Engineer: The target is a bacterial DUF3143 domain-containing protein: MSILPADTPLYNHPLPQIEQWLKDQGCQQDETQRHCWRVQRPDWQAELWLDTEQIVVRYREAGDNQQDIQRSFKYSLSREDIEQAVFSGP

The starting minibinder is: SEYRRIVESVGDPRIRRLLLQEDEIVAIAESEGGSPIEIRLKFASLAHQARDFLKNPSPENRELLKAHAEQFLEYPKLRDKFREFIDYVERLQ

Backbone model:
Amino acid sequence: MSILPADTPLYNHPLPQIEQWLKDQGCQQDETQRHCWRVQRPDWQAELWLDTEQIVVRYREAGDNQQDIQRSFKYSLSREDIEQAVFSGP
Amino acid sequence: SEYRRIVESVGDPRIRRLLLQEDEIVAIAESEGGSPIEIRLKFASLAHQARDFLKNPSPENRELLKAHAEQFLEYPKLRDKFREFIDYVERLQ
């Protein structure tokens, strides 16, 4: 199956396409908790959790007093909207 | 939950019957090595796509619904159920 357009809802994408998209963004899948993904960028890092109804993103030590910042995104959002929201950083 | 609202809104009786079997399907797939969270995610996406297809039965939406159902063929005890569902979707007007 071809890669779906970026402006379609993320839930249109079968899970293998979501996983490939995360790999293309530089994320690495956890070896044991397969719905957990990690990304390291020059000035931030995050965990992404593919929960049943939403993606949960935790930016490590990104807040005031080095607190984690957590955000959630519904799968009804387009892949490109989620991409911009998540990978632009905290 | 949004998922339950989707299932309640599905008007096609065979599609609705499959979607109501989430707990049984998850248990079977888990017994065959699947991760419960991944299985529930796949199933929620299937429900979304089923609603989209029934609202707009384009060839593209039909193929997407079939592709989501095909993710369950890797679980041997679910294979016949999902092959029958895929065949039904192929023929559904």
């Amino acid at each position: 199956m071809s890669i779906l357009p970026a402006d379609t809802p993320l839930y249109n994408h079968p899970l293998p396409q979501i996983e490939q998209w995360l790999k293309d963004q530089g994320c690495q899948q956890d070896e044991t908790q397969r719905h957990c993904w990690r990304v390291q960028r020059p000035d931030w890092q995050a965990e992404l959790w593919l929960d049943t109804e939403q993606i949960v993103v935790r930016y490590r030590e990104a807040g005031d007093n080095q607190q984690d910042i957590q955000r959630s995104f519904k799968y009804s959002l387009s892949r490109e909207d989620i991409e911009q929201a998540v990978f632009s950083g905290p | 939950s949004e998922y339950r609202r989707i299932v309640e809104s599905v008007g096609d009786p065979r599609i609705r019957r499959l979607l109501l079997q989430e707990d049984e399907i998850v248990a079977i797939a888990e017994s065959e090595g699947g991760s419960p969270i991944e299985i529930r995610l796949k199933f929620a996406s299937l429900a979304h796509q089923a609603r989209d297809f029934l609202k707009n039965p384009s060839p593209e939406n039909r193929e997407l619904l079939k592709a989501h159902a095909e993710q369950f063929l890797e679980y041997p005890k679910l294979r016949d159920k999902f092959r029958e569902f895929i065949d039904y979707v192929e023929r559904l007007q």

Analyst: All structures and binding effects here are computed, not measured.

Engineer: Is E38Q in the binder harmful or helpful?

Analyst: Very helpful, the predictions suggest. Glu38, on helix 3, forms a salt bridge with target Arg34 but sits near the like charge of target Glu19. Neutral Gln38 hydrogen-bonds to Glu19 and the Arg34 backbone, and packs against target Leu15. Turning repulsion into a hydrogen bond probably outweighs the lost salt bridge. This mutant becomes the current lead.

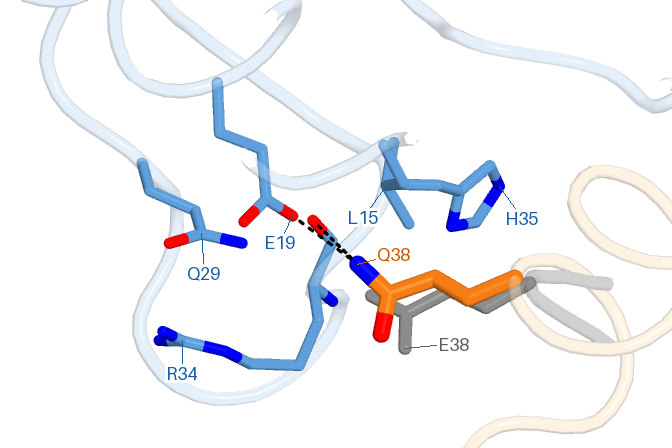
E38Q, with the old side chain gray, the new one orange, and target residues including Leu15, Glu19 and Arg34 blue. Throughout, dashed lines are the polar contacts of just the one model drawn; the text counts only contacts that most of the models share.

Engineer: Evaluate the effect of L41W on affinity.

Analyst: Predicted affinity falls sharply. Leu41 rests against target Thr52 and Tyr75. Tryptophan keeps Tyr75 and hydrogen-bonds to it, but leaves Thr52 for target Leu15, Ile18 and Leu50. The added contacts don't explain the loss, though the ring may be too bulky here.

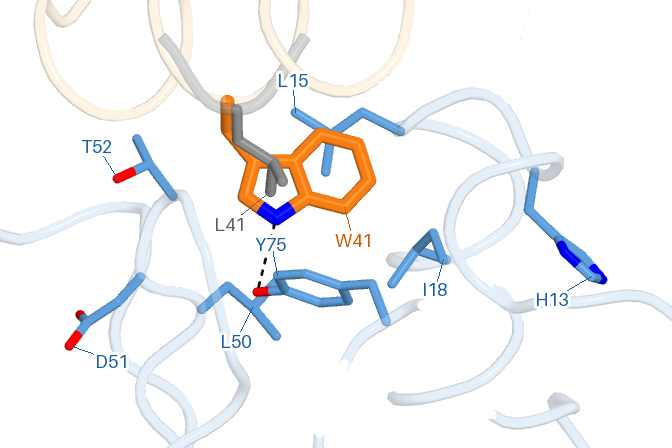
L41W among target Leu15, Ile18, Leu50, Thr52 and Tyr75.

Engineer: Rate Q38Y together with R40N.

Analyst: Most likely very harmful to modelled binding. Tyr38 keeps the glutamine's partners and adds target His35, Trp37 and Leu50, while Asn40 largely loses the arginine's packing against target Thr52. That loss may matter, but this mutant cannot separate the edits.

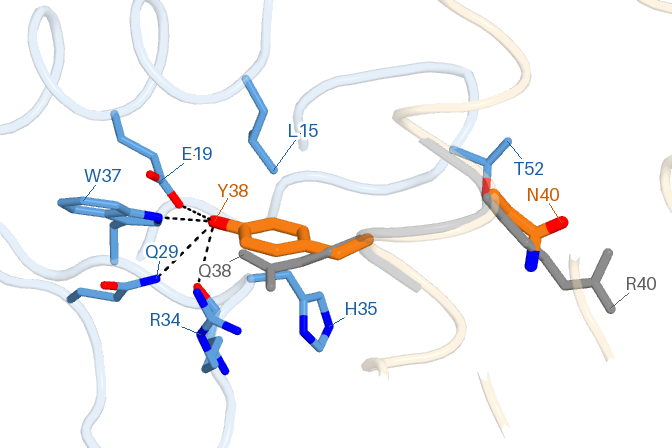
Q38Y and R40N with target Glu19, Arg34, His35, Trp37 and Thr52.

Engineer: Would E2Y with H68Y hurt the binder's grip?

Analyst: Yes, it is predicted to weaken greatly, and no reliable pose emerges. Glu2, on helix 1, only grazes target Glu53, whereas His68, on helix 4, hydrogen-bonds to the target's Asn12 backbone and packs against its Pro14. Replacing the histidine is the likelier cause, though unproven.

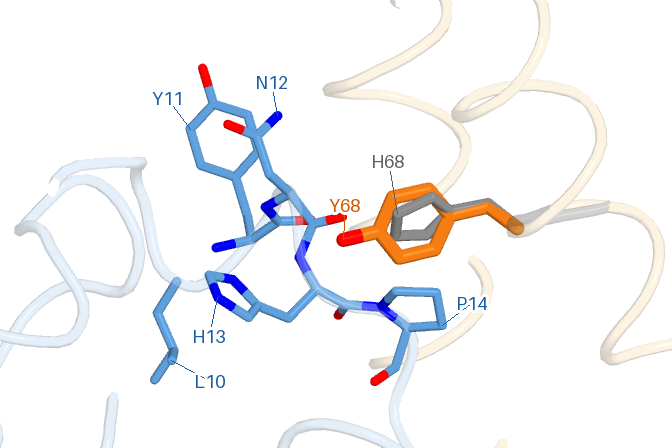
H68Y laid onto the earlier design's pose, near target Tyr11, Asn12 and Pro14.

Engineer: Is H68T with Q71L harmful or helpful?

Analyst: Very harmful, by prediction, and the binder's placement becomes uncertain. His68 and Gln71 both lie against target Pro14 and hydrogen-bond to the nearby backbone, at Asn12 and Leu15 respectively. Threonine may be too short to reach, and leucine's side chain cannot hydrogen-bond.

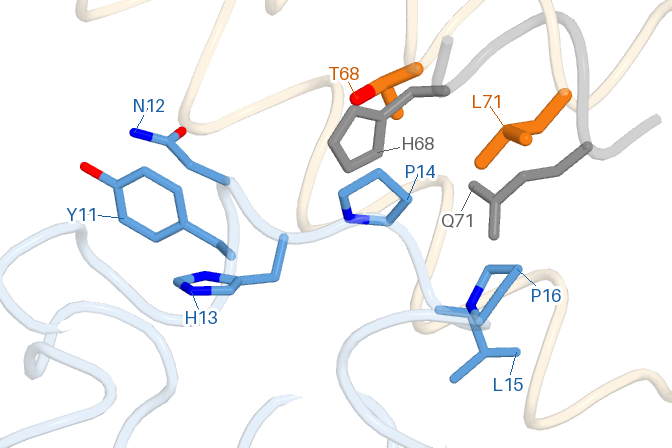
H68T and Q71L beside target Asn12, Pro14 and Leu15.

Engineer: What do S1P and Q71K together do to affinity?

Analyst: Computed affinity drops steeply, with no trustworthy pose. Ser1 hydrogen-bonds to target Glu53, and proline lacks its hydroxyl. Lysine replaces the amide that Gln71 offers the target's Leu15 backbone with a charged group. Either edit could be responsible.

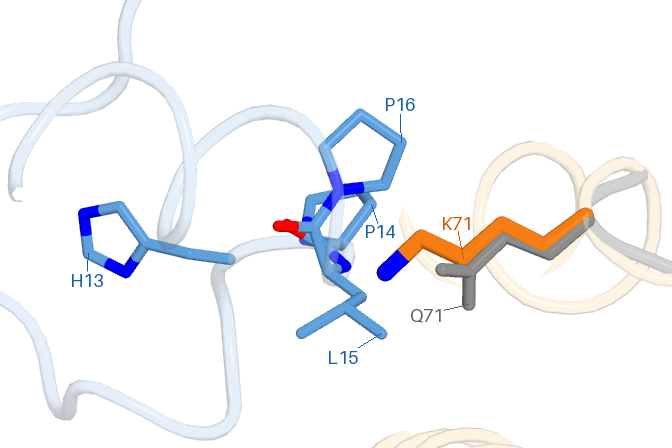
Q71K overlaid on the earlier design's pose, near target Pro14, Leu15 and Pro16.

Engineer: Rate Q49S as an edit to the binder.

Analyst: Harmful to predicted binding, most likely. Gln49, on helix 3, hydrogen-bonds to target Asn12. Serine makes no lasting contact, so it may be too small to engage this surface.

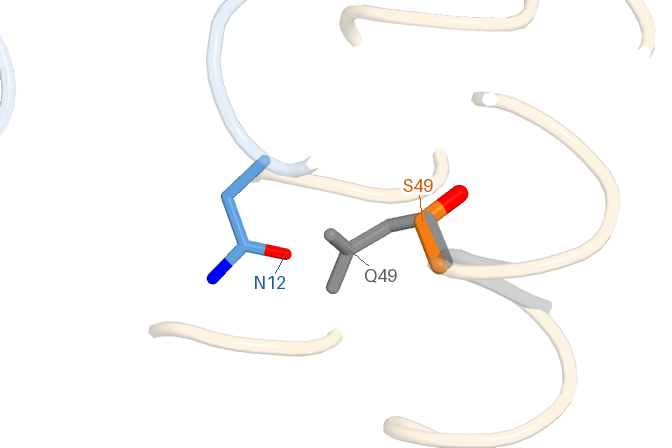
Q49S beside target Asn12.

Engineer: Would R40K with Q49Y hurt the grip?

Analyst: Yes, binding is expected to be much weaker, and the complex has no dependable arrangement. Lysine keeps the charge of Arg40 but may not reproduce its packing against target Thr52, while tyrosine may crowd the area around target Asn12. Their separate effects are unknown.

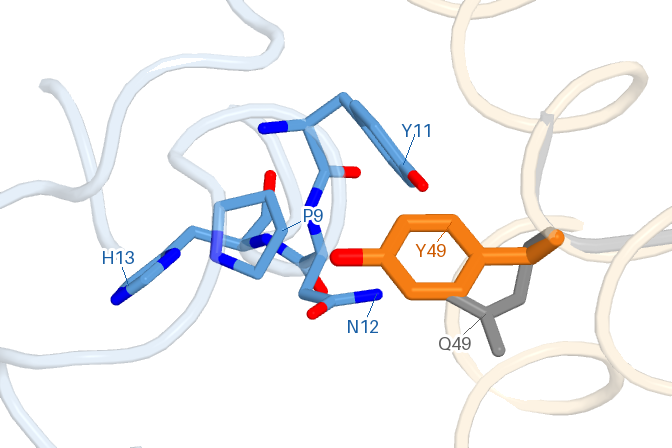
Q49Y placed on the earlier design's pose, near target Tyr11, Asn12 and His13.

Engineer: Is Q71A harmful or helpful?

Analyst: Harmful, going by the predictions. Alanine gives up both the packing against target Pro14 and the hydrogen bond to the target's Leu15 backbone, and merely brushes its Pro16. As a lone edit, it suggests that glutamine's reach and amide matter.

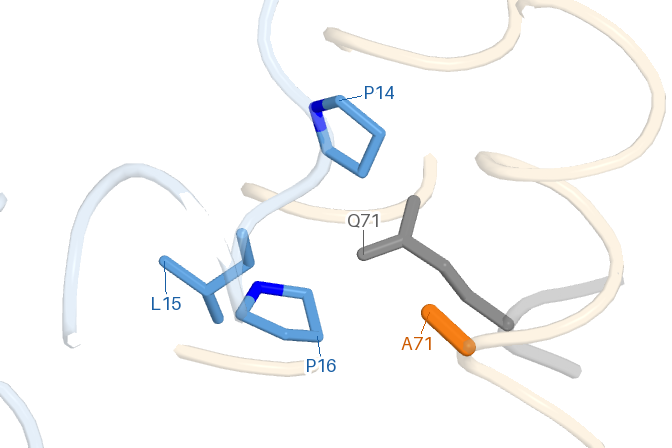
Q71A with target Pro14, Leu15 and Pro16.

Engineer: Evaluate the effect of A44F on affinity.

Analyst: Predicted affinity rises greatly. Ala44, on helix 3, hardly reaches target Thr52, whereas phenylalanine packs against target Thr52, Glu53 and Tyr75. The backbone of binder Tyr3 also gains a hydrogen bond to Glu53, and binder Gln49 gains one to the target's Tyr11 backbone. The ring probably fills space that alanine leaves empty. This mutant becomes the current lead.

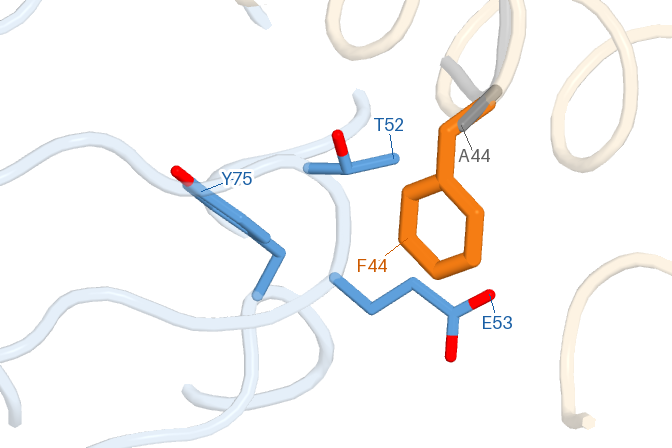
A44F with target Thr52, Glu53 and Tyr75.

Engineer: How would you rate E63F?

Analyst: Most likely neutral for modelled binding. Glu63, on helix 4, only skims target Met1, and phenylalanine finds no steady partner. A large ring seems to add little without a surface to cover. The current lead keeps Glu63.

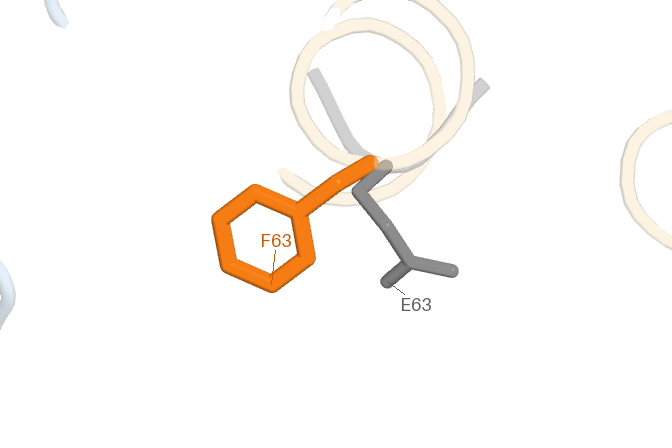
E63F, with no target residue close enough to be drawn.

Engineer: Would L64F hurt the binder's hold?

Analyst: Yes, it is predicted to weaken it. Leu64 sits against target Met1 and Leu4. Phenylalanine keeps Leu4 but trades Met1 for target Asn12. A flat ring may fit these loop residues less well than branched leucine.

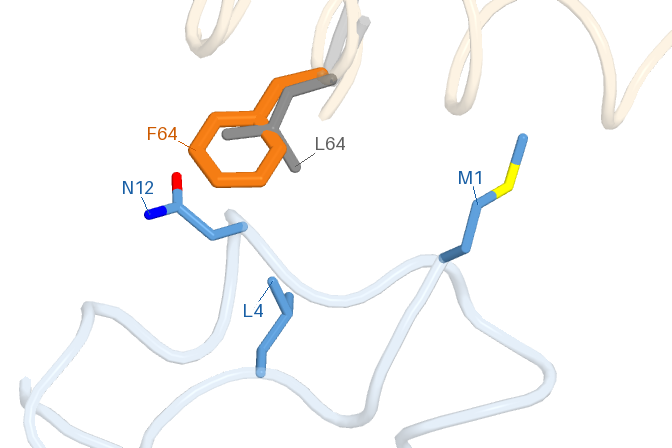
L64F among target Met1, Leu4 and Asn12.

Engineer: Is R40N on its own harmful or helpful?

Analyst: Very harmful, as computed. Asn40 still packs against target Thr52, although binder Gln49 loses its hydrogen bond to the target's Tyr11 backbone. The contacts don't fully explain so large a drop, but arginine's length or charge may matter. This edit could also account for the earlier loss alongside Q38Y.

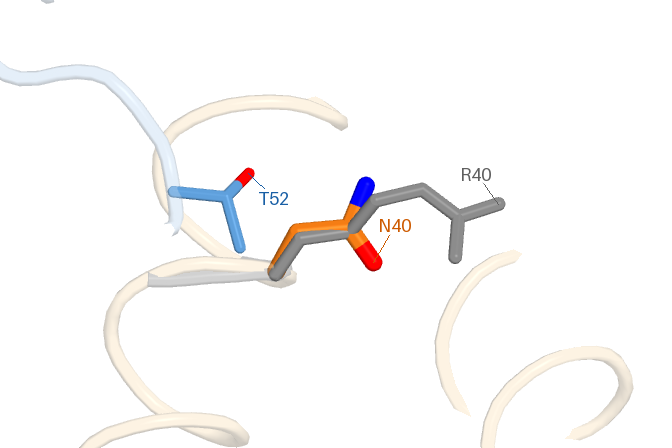
R40N beside target Thr52.

Engineer: Evaluate the effect of R14E with Q49V.

Analyst: Predicted affinity increases. Position 14, on helix 2, has no stable target contact before or after. Val49 replaces a hydrogen bond to the target's Tyr11 backbone with packing against that residue, and binder Leu64 and His68 gain packing against target Asn12. Compact, nonpolar valine plausibly suits the tyrosine, but neither edit can be credited alone. Both pass into the current lead.

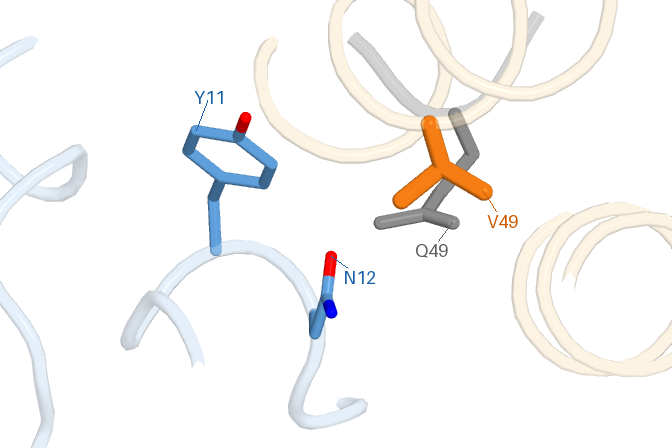
Q49V with target Tyr11 and Asn12.

Engineer: Rate H48N for binding.

Analyst: Neutral, most likely, in the predictions. Asparagine lies against target Tyr11 as histidine does, so a ring seems unnecessary here. Binder Arg51 gains a hydrogen bond to that tyrosine without evident benefit. The current lead keeps His48.

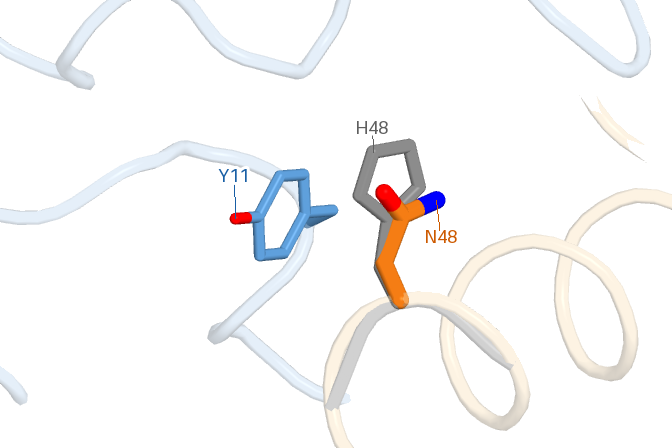
H48N beside target Tyr11.

Engineer: Would L41N with A67Y hurt the grip?

Analyst: Yes, modelled binding is far weaker, with no credible pose. Asparagine puts a polar group where Leu41 meets target Thr52 and Tyr75, and tyrosine adds bulk where Ala67 meets target Met1. Either could spoil the fit.

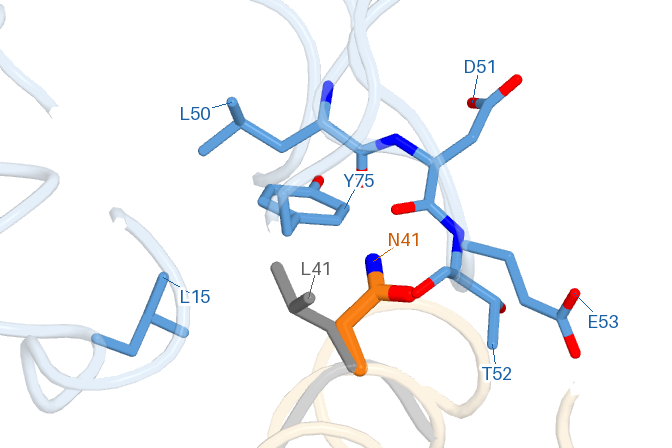
L41N laid onto the earlier design's pose, near target Leu50, Thr52 and Tyr75.

Engineer: Is L41E with E63R harmful or helpful?

Analyst: Very harmful, the predictions indicate, and again the binder cannot be placed reliably. Position 63 is peripheral and tolerates phenylalanine, so suspicion falls on burying a charge at position 41, against target Thr52 and Tyr75. The paired edits leave that unconfirmed.

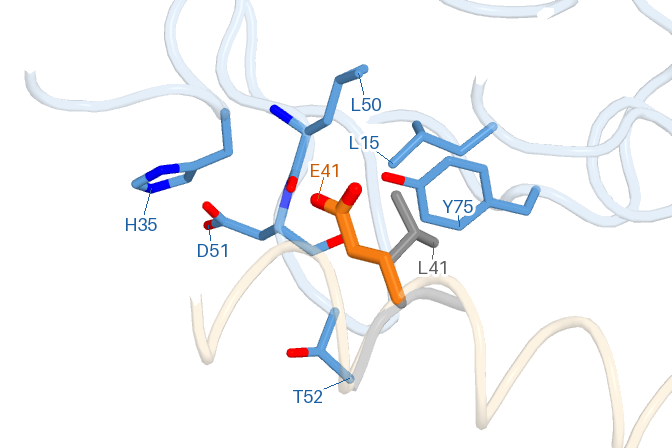
L41E overlaid on the earlier design's pose, near target Leu50, Asp51, Thr52 and Tyr75.

Engineer: Evaluate the effect of L64Q on affinity.

Analyst: Expected affinity decreases. In the current lead, Leu64 packs against target Leu4 and Asn12. Glutamine adds a hydrogen bond to Asn12 but lets go of Leu4, and binder Ala67 loses target Met1. The new bond apparently doesn't repay the lost nonpolar packing.

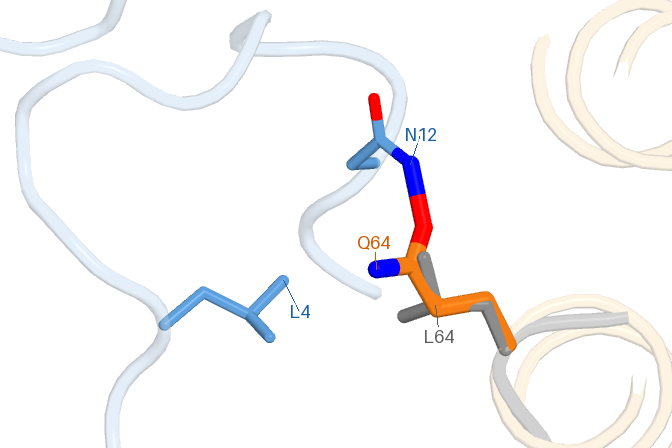
L64Q with target Leu4 and Asn12.

Engineer: Which design comes out best overall?

Analyst: The mutant carrying R14E, E38Q, A44F and Q49V. It is predicted to bind far better than the start, with a confidently modelled interface. Its sequence is: SEYRRIVESVGDPEIRRLLLQEDEIVAIAESEGGSPIQIRLKFFSLAHVARDFLKNPSPENRELLKAHAEQFLEYPKLRDKFREFIDYVERLQ

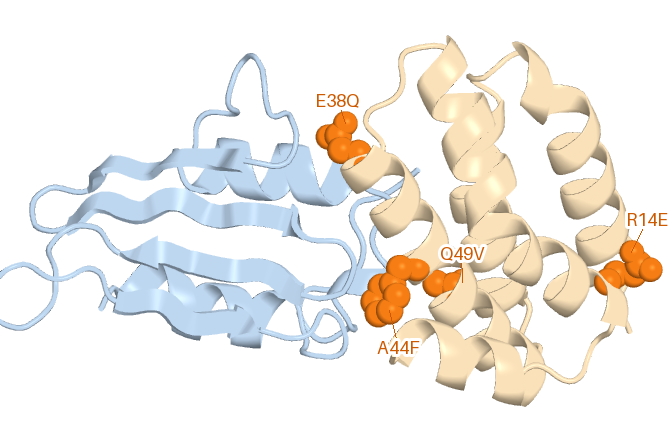
The whole final complex, with the target pale blue, the binder pale orange, and side chains that differ from the start as orange spheres.

Engineer: What does this target want from a binder?

Analyst: The predictions favor an interface carried by helices 3 and 4. On helix 3, that means neutral, hydrogen-bonding Gln38 beside target Glu19, long Arg40 against target Thr52, and hydrophobic Leu41 and Phe44 over target Thr52 and Tyr75. Compact Val49 appears to suit target Tyr11, though its gain is seen only together with R14E.

On helix 4, they favor aliphatic Leu64 against target Leu4, with His68 and Gln71 hydrogen-bonding to the target backbone on either side of Pro14. The case for His68 rests on paired edits. Binder positions 48 and 63 look more tolerant.

They disfavor a negative charge at 38, asparagine at 40, tryptophan and probably polar residues at 41, serine at 49, aromatic or polar replacements at 64, and shortening Gln71. Added bulk is favored where it seems to fill a gap, as at 44, but extra contacts alone do not ensure better predicted binding.